Edits to an antibody Fv directed at a Pam3 gp18 domain-containing protein

Target, the cyanophage baseplate Pam3 plug gp18 domain-containing protein from Pelistega (possibly a single domain of it): MYLVPILVGVSYQEQVLDFEGMKIRITLKYNSVCRFWTMDVFEIRSKQMLAQGLSLVCGIPLLNRTLQSFEMFVSDESGENLDPIELSDLGSRNLLFIDLKERL

Starting Fv: VH: DVQLKQSGPGLVQPSQSLSITCTVSGFSLTDYFVHWVRQSPGKGLEWLGVISREGETKYNAAFISRLTISKDNSKSQVFFKMNSLQANDTGIYYCGRKFPPSGLAYWGQGTSVTVSS VL: DIQMTQTTSSLSASLGDRVTISCRASQDIDNDLNWYQQKPDGTVKLLIYYAAHLASGVPSRFSGSGSGTDYSLTISNLEQEDIATYFCQQNREYPYTFGGGTKLEIK

The two are predicted to dock like this:
Amino acid sequence: MYLVPILVGVSYQEQVLDFEGMKIRITLKYNSVCRFWTMDVFEIRSKQMLAQGLSLVCGIPLLNRTLQSFEMFVSDESGENLDPIELSDLGSRNLLFIDLKERL
Amino acid sequence: DVQLKQSGPGLVQPSQSLSITCTVSGFSLTDYFVHWVRQSPGKGLEWLGVISREGETKYNAAFISRLTISKDNSKSQVFFKMNSLQANDTGIYYCGRKFPPSGLAYWGQGTSVTVSS
Amino acid sequence: DIQMTQTTSSLSASLGDRVTISCRASQDIDNDLNWYQQKPDGTVKLLIYYAAHLASGVPSRFSGSGSGTDYSLTISNLEQEDIATYFCQQNREYPYTFGGGTKLEIK
């Protein structure tokens, strides 16, 4: 399980992760009107957009239904299972993780 | 809401088979593994096995000769069958699903199994 | 197989106490360690995943720590509802294995 580094309080940020032999570009955007975060996920080597405008919600797997070997999820470190709704939530109260899907 | 509801007999005669059905709601069996765990007085908590999204299985080596896990995706049901029960198989049997990371966040209510002579 | 050891099988404490429960793995499990609470009625609840992260609906008075082979669960400000048995579990490899449990009682 790998913690995605996030700049707290930054409404648009982008990074490339090297994860399990994949190069994954993650773009995080805050919508201040509707008060939620979205994520784009692009696999660089295959040139595939795996997710675009994916709402960050807590407590469910993200990208679980793709053919990729990985999934992502958002935690709430307070234990209250609350989504990131403030600009400051993502990277602080809410963390973003990437991990391999369950495999035999 | 994610739920796992178990059914099956509570009292089993020695040498008989145990069958438990785990009926799931709030998620699809094509998206998640389902694990089986038991708790016995002699051995505490033991992981028994798992069925994958694709229907493949992995079993604890101690049980592989007498344990079969299967499922019906359209009915949202996972089937647990264990043969040749003995007194030390007495315990509570659970089905469970992981939270996306690593832990079994969702448990069935348990099926209490007594193997009487 | 990875052996999980909880050397303390039972523990008594007073309301408001800080309680720490230890768990040791027979080999490095790289923080792939879960904590479960089992109530007297048999209900099992995930408390902590990946050694230190709170599961959904778990009060913040619970915390997990450790690395490598040595892990701990801490309950701050002990409450009556915390009467339960606490199990660690490694999630590093099949078969998943559990500690023997630590039963917590209120004095």
């Amino acid at each position: 399980m790998y913690l995605v580094p996030i700049l707290v309080g930054v409404s648009y940020q982008e990074q490339v992760l090297d994860f399990e032999g994949m190069k994954i570009r993650i773009t995080l955007k805050y919508n201040s009107v509707c008060r939620f975060w979205t994520m784009d996920v692009f696999e660089i080597r295959s040139k595939q957009m795996l997710a675009q405008g994916l709402s960050l919600v807590c407590g469910i797997p993200l990208l679980n239904r793709t053919l990729q070997s990985f999934e992502m999820f958002v935690s709430d470190e307070s234990g209250e299972n609350l989504d990131p709704i403030e600009l400051s939530d993502l990277g602080s109260r809410n963390l973003l993780f990437i991990d391999l899907k369950e495999r035999l | 809401d994610v739920q796992l509801k178990q059914s099956g007999p509570g009292l089993v005669q020695p040498s008989q088979s145990l069958s438990i059905t785990c009926t799931v709601s709030g998620f699809s069996l094509t998206d998640y593994f389902v694990h089986w765990v038991r708790q016995s007085p002699g051995k505490g908590l033991e992981w028994l096995g798992v069925i994958s999204r694709e229907g493949e299985t992995k079993y604890n080596a101690a049980f592989i000769s007498r344990l079969t896990i299967s499922k019906d995706n359209s009915k949202s049901q996972v089937f647990f069958k264990m043969n040749s029960l003995q007194a030390n198989d007495t315990g509570i049997y659970y089905c469970g699903r992981k939270f996306p990371p690593s832990g079994l966040a969702y448990w069935g209510q348990g099926t209490s199994v007594t193997v009487s002579s | 197989d990875i052996q999980m050891t909880q050397t303390t099988s039972s523990l008594s404490a007073s309301l408001g106490d800080r309680v720490t429960i230890s768990c040791r793995a027979s080999q490095d499990i790289d923080n792939d360690l879960n904590w479960y609470q089992q109530k007297p009625d048999g209900t099992v609840k995930l408390l902590i995943y990946y050694a230190a992260h709170l599961a959904s609906g778990v009060p913040s008075r619970f915390s997990g720590s450790g690395s490598g082979t040595d892990y701990s669960l801490t309950i701050s400000n002990l409450e009556q509802e915390d009467i339960a048995t606490y199990f660690c579990q490694q999630n590093r490899e099949y078969p998943y294995t559990f500690g023997g449990g630590t039963k917590l009682e209120i004095k």

Binder residues are marked HC (heavy chain) or LC (light chain) and numbered sequentially along each chain, without an antibody numbering scheme. All structures and binding effects are computed, not measured, and may be mistaken.

The site combines strands and loops. Initially, HC CDR-H3 lies over target M1, G59, P61 and the strand residue F73. The target's C-terminal E102, R103 and L104 meet HC F33, with HC H35 and K98 bonding to E102. HC D31 pairs with target R65, and LC CDR-L2 follows the target loop containing E77, G79 and N81.

Design 1. HC S52I is predicted to yield a much looser binder than the starting Fv. The CDR-H2 serine rests against target L104, whereas the isoleucine variant cannot be placed reliably on the target. Although isoleucine could complement a leucine chemically, its branched side chain may be too large here.

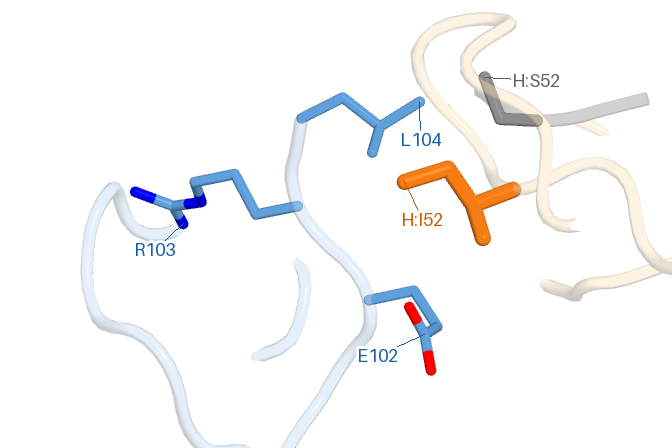
HC S52I near target E102, R103 and L104, with the old side chain in gray, the new one in orange and target residues in blue. In every panel, a dashed line is a polar contact in that particular model; the text follows the consensus of the predictions, so the two can differ.

Design 2. In the HC S52R variant, predicted recognition is far poorer than in the starting Fv. Again, no dependable bound arrangement emerges. Similar results for a hydrophobic and a charged replacement suggest that space beside target L104 is limited.

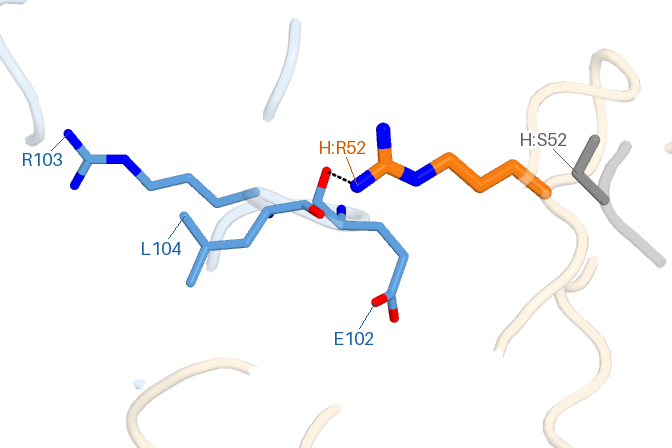
HC S52R with target E102, R103 and L104.

Design 3. The HC R53E variant shows essentially unchanged binding in the model. The CDR-H2 arginine hydrogen-bonds to the backbone of target E102, while glutamate makes no persistent contact. That bond appears dispensable, but the edit brings no gain and is not kept.

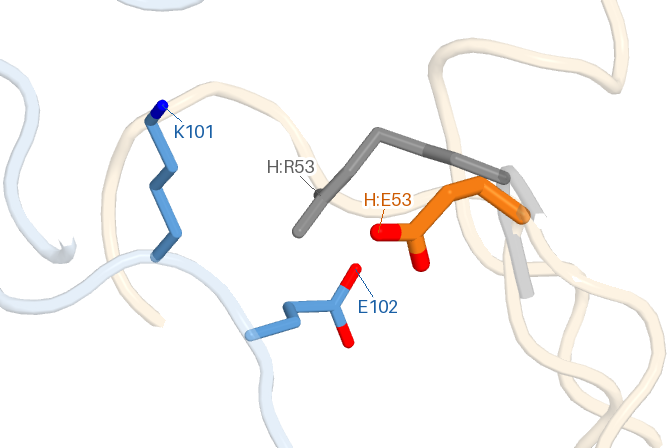
HC R53E with target K101 and E102.

Design 4. The HC F33V variant's predicted affinity falls sharply. The CDR-H1 phenylalanine spans target E102, R103 and L104; with valine, the binding mode is uncertain. The broad ring probably provides a platform for the target's tail that valine is too small to supply.

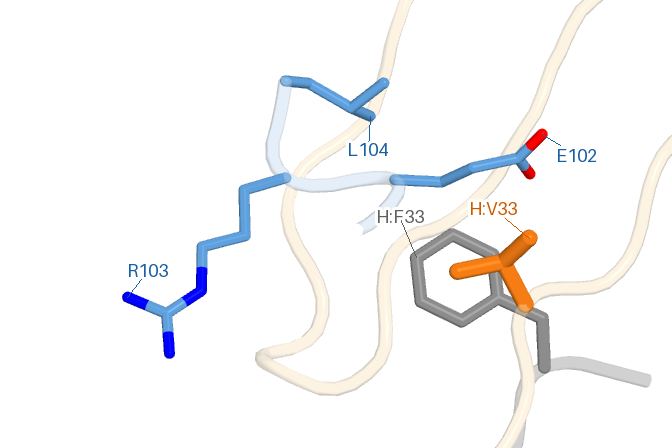
HC F33V with target E102, R103 and L104.

Design 5. LC S56R is expected to give a looser binder, so the starting Fv remains the best design so far. Both serine and arginine touch target N81 from CDR-L2. The longer, charged side chain adds no interaction, and the contacts do not explain the loss.

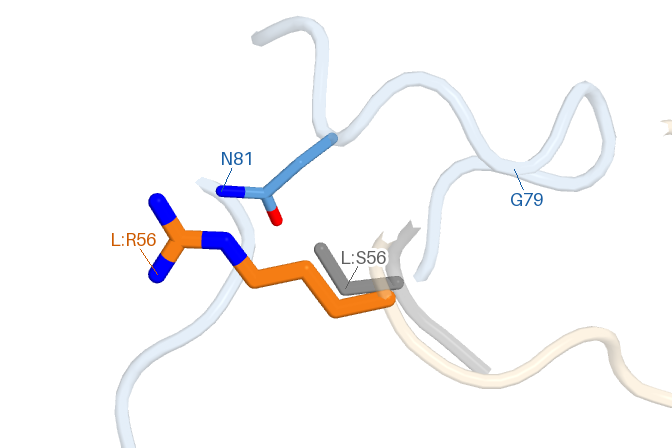
LC S56R with target G79 and N81.

Design 6. With HC P100A, HC P101S and LC L54P combined, predicted recognition improves over the starting Fv. In CDR-H3, HC A100 keeps the proline's contact with target F73 but not that with P61. HC P101 lay against target M1 and F73; serine instead hydrogen-bonds to D99 and the L100 backbone, and to E71 through its own backbone. LC P54 retains target G79 and adds E77, while HC F99 gains target I60. Replacing proline frees a backbone amide and here adds a hydroxyl, which plausibly suits these acidic residues, though no edit can be credited alone. All three are carried forward.

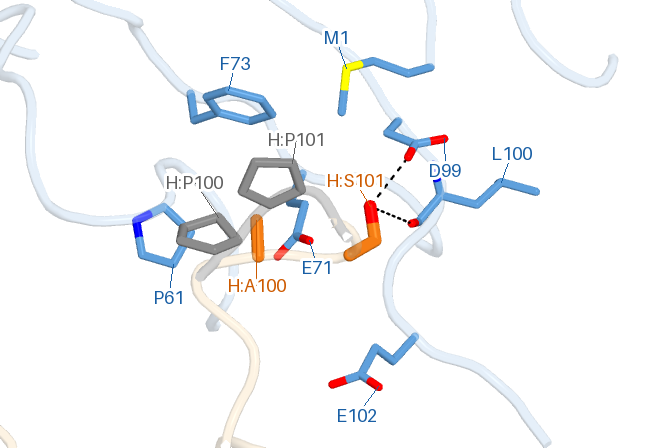
HC P101S and P100A with target M1, P61, E71, F73, D99, L100 and E102.

Design 7. The HC S102L variant shows better predicted binding than design 6. The CDR-H3 serine only grazes target M1, whereas leucine sits against both M1 and F73. Covering this nonpolar patch apparently outweighs the loss of a hydrogen bond from LC Y50 to the M1 backbone. This becomes the best design so far.

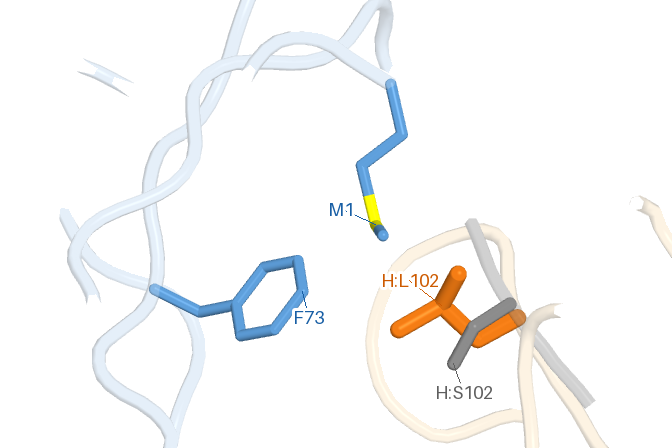
HC S102L with target M1 and F73.

Design 8. With HC K58Y, HC F99Q and LC A55T, computed affinity drops far below that of design 7. HC F99 covers target G59, I60 and F73, and glutamine exchanges this for a hydrogen bond to the G59 backbone. HC position 58 and LC position 55 remain marginal to target L104 and G79, respectively. Loss of the aromatic ring is the likeliest cause, but is not isolated.

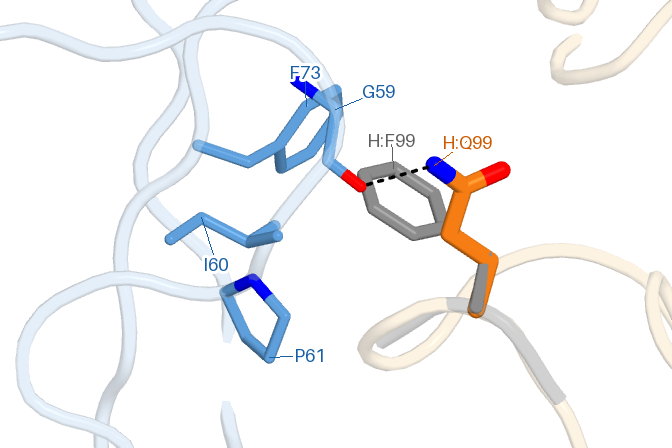
HC F99Q with target G59, I60, P61 and F73.

Design 9. HC H35Y, E56Q and S101K together are predicted to yield a much looser binder than design 7. HC Y35 preserves the hydrogen bond to target E102, while HC Q56 draws back from L104. HC K101 forms a salt bridge with target D99 but gives up the serine's contacts with E71, L100 and E102. LC Y94 and Y96 gain hydrogen bonds to target E102, HC K98 loses its packing there, and HC A100 gains target P61. Larger side chains may disturb the fit around E102 despite the new polar bonds.

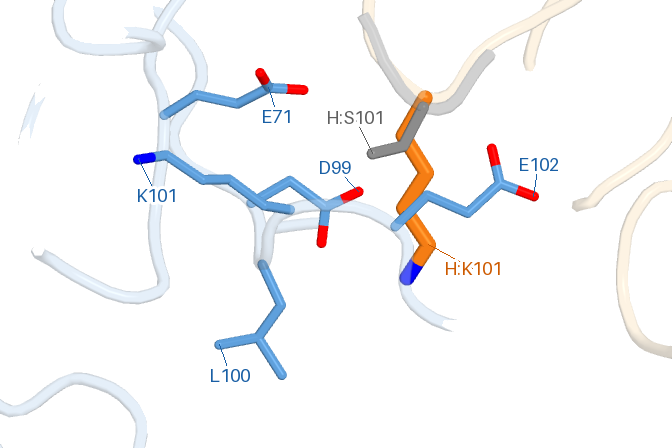
HC S101K with target E71, D99, L100, K101 and E102.

Design 10. In the variant carrying HC A100L, LC H53V and LC S56Y, modelled recognition is far poorer than in design 7. HC L100 presses on target P61, E71 and F73, which alanine only skims. However, HC Y32, F99 and S101 lose interactions with target P61, I60 and E71, respectively, suggesting crowding. LC V53 forfeits the histidine's hydrogen bond to target E77 and its packing with E77 and F97, merely brushing M1 and S75. LC Y56 still meets target N81. The loss cannot be assigned to one edit.

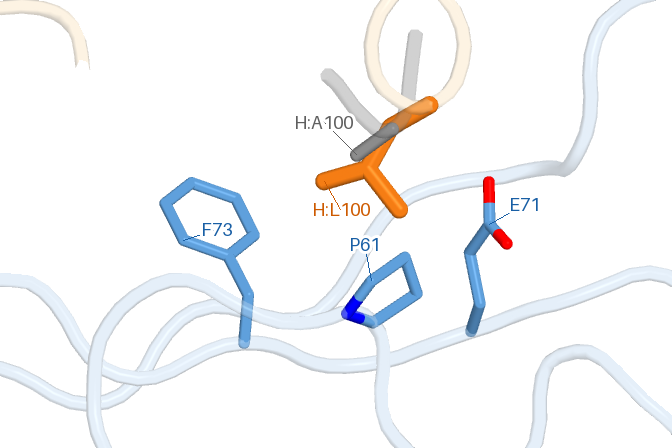
HC A100L with target P61, E71 and F73.

Design 11. The HC L102P variant shows poorer predicted binding than design 7. Proline retains target M1 but misses F73, and HC S101 loses its bonds to target E71 and L100. HC F99 and A100 gain contact with target P61, and A100 with F73, without compensating. Proline's shorter reach and constrained backbone may both contribute.

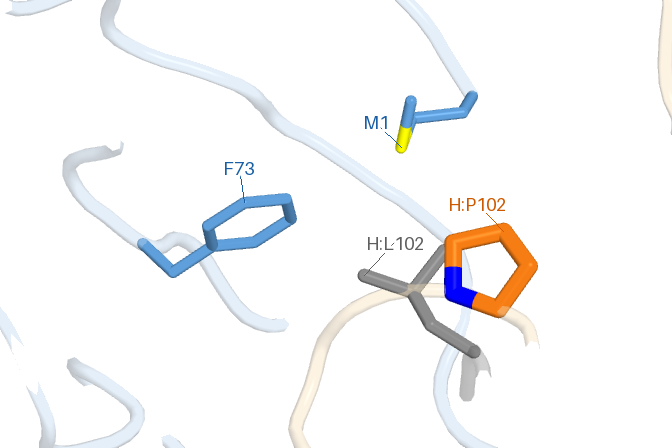
HC L102P with target M1 and F73.

Design 12. The HC Y32S variant's expected affinity decreases relative to design 7. The CDR-H1 tyrosine lies against target P61, a favorable pairing of rings, while serine holds no lasting contact. HC F99 picks up P61 but apparently cannot make up the difference.

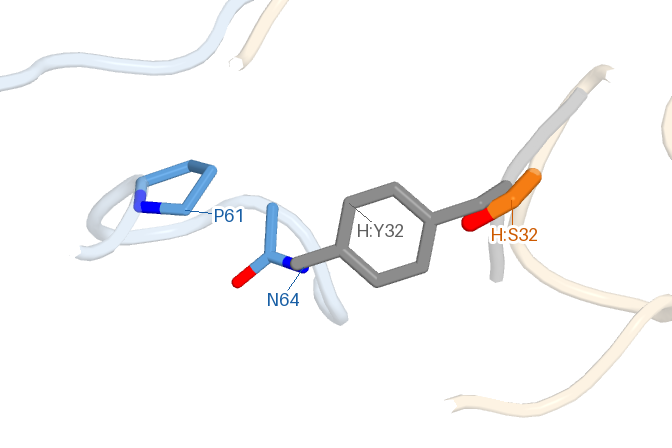
HC Y32S with target P61 and N64.

Design 13. HC Y32M, S101G and L102I are together computed to give a far looser binder than design 7. Methionine does not hold target P61, which again passes to HC F99. Glycine loses the serine's hydrogen bonds, and isoleucine keeps target F73 but not M1. The salt bridge between HC K98 and target E102 also disappears, as does the contact of LC P54 with target G79. A more flexible CDR-H3 may contribute, but the effects are not separable.

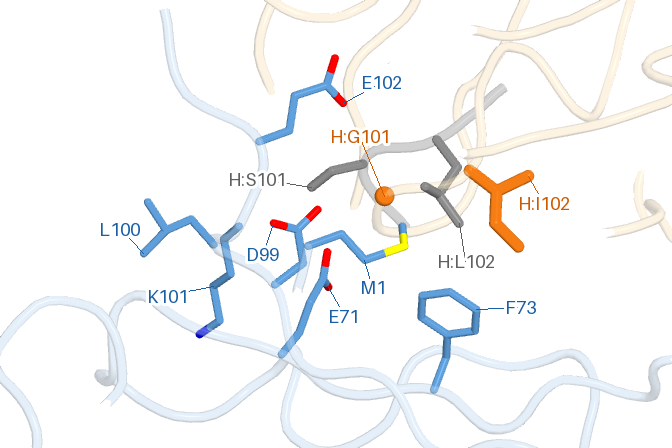
HC S101G and L102I with target M1, E71, F73, D99, L100, K101 and E102.

Design 14. In the HC T57D variant, predicted recognition is about equal to that of design 7, which remains the best design so far. The CDR-H2 threonine hardly reaches target L104, and aspartate has no consistent partner. This peripheral position seems to tolerate a charge.

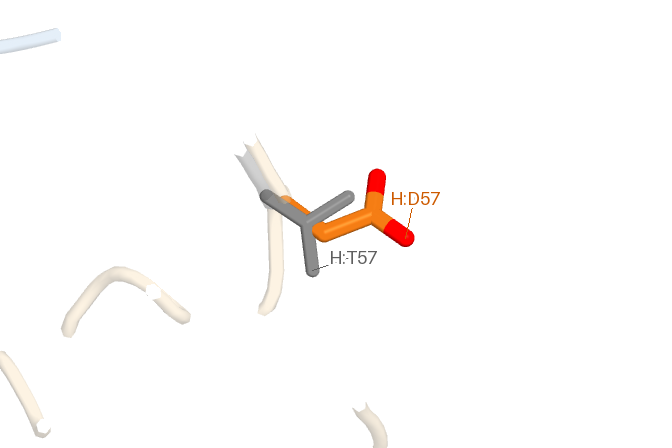
HC T57D, with no target residue close enough to be drawn.

Design 15. The LC Y50K variant shows better predicted binding than design 7 and is carried forward. Both residues contact target M1 from CDR-L2, so the local contact does not explain the gain. Elsewhere, HC D31 and R53 gain hydrogen bonds to target N64, and HC R53 forms a salt bridge with target E71. HC S101 releases target E71 and L100, and HC L102 leaves M1. The benefit may come from a shift in how the Fv sits.

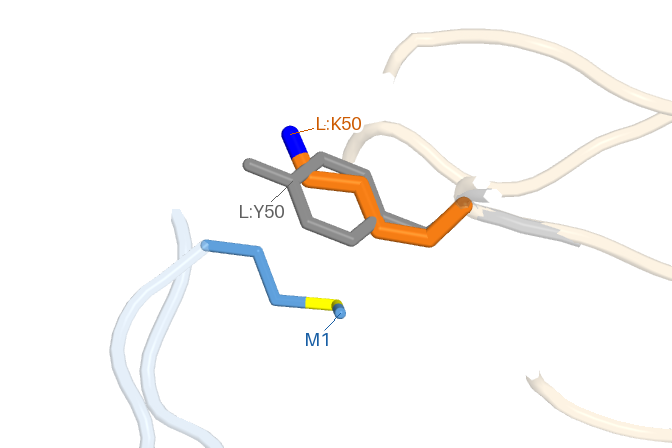
LC Y50K with target M1.

Design 16. With HC F99L, HC L102T and LC H53R, predicted affinity falls far below that of design 15. HC F99 covers target G59, I60, P61, E71 and F73, none of which leucine holds steadily. HC T102 loses target F73 and only grazes M1. LC R53 forms a salt bridge with target E77 and keeps F97, while LC Y49 gains M1. The new bonds to target N64 and E71 vanish, and HC R53 returns to the E102 backbone. Uncovering F73 and its neighbors probably outweighs the added charge pair, although no edit is tested alone.

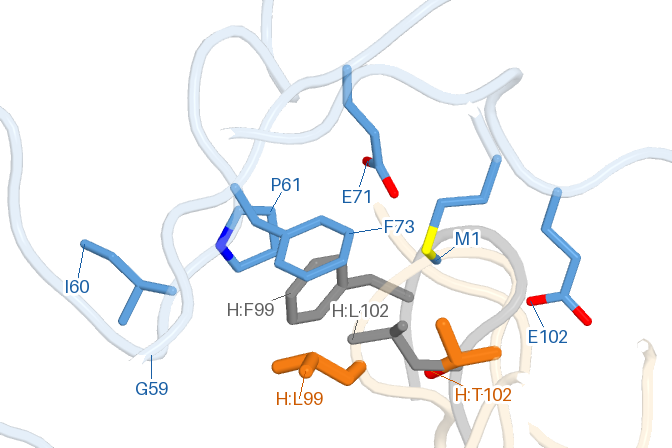
HC F99L and L102T with target M1, G59, I60, P61, E71, F73 and E102.

Design 15 is the best overall, combining HC P100A, P101S and S102L with LC Y50K and L54P. It is predicted to bind far better than the starting Fv, with a confidently modelled interface.

Final Fv: VH: DVQLKQSGPGLVQPSQSLSITCTVSGFSLTDYFVHWVRQSPGKGLEWLGVISREGETKYNAAFISRLTISKDNSKSQVFFKMNSLQANDTGIYYCGRKFASLGLAYWGQGTSVTVSS VL: DIQMTQTTSSLSASLGDRVTISCRASQDIDNDLNWYQQKPDGTVKLLIYKAAHPASGVPSRFSGSGSGTDYSLTISNLEQEDIATYFCQQNREYPYTFGGGTKLEIK

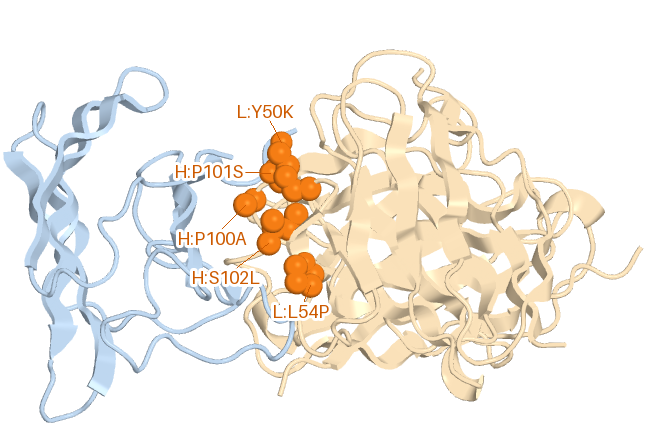
The final complex, with the target in pale blue, the binder in pale orange and side chains differing from the start as orange spheres.

The predictions favor nonpolar cover of target P61 and F73, with tyrosine at HC 32, leucine at HC 102 and, on evidence from combined edits, phenylalanine at HC 99. The target's tail favors an aromatic ring at HC 33 and a small residue at HC 52, while HC H35 and K98 supply polar partners for E102. Target E71 and D99 appear well served by small residues that offer hydrogen bonds, as HC A100 does through its backbone and HC S101 through both backbone and hydroxyl. HC D31 and R53 pair with target R65 and E71. On the light chain, the favored design has lysine at LC 50, histidine at LC 53 against target E77 and F97, proline at LC 54 and serine at LC 56 beside target N81.

The predictions disfavor bulk at HC 52, small replacements for the CDR-H1 rings, proline at HC 102 and arginine at LC 56. They also caution against accepting a new hydrogen bond or salt bridge at the expense of existing packing.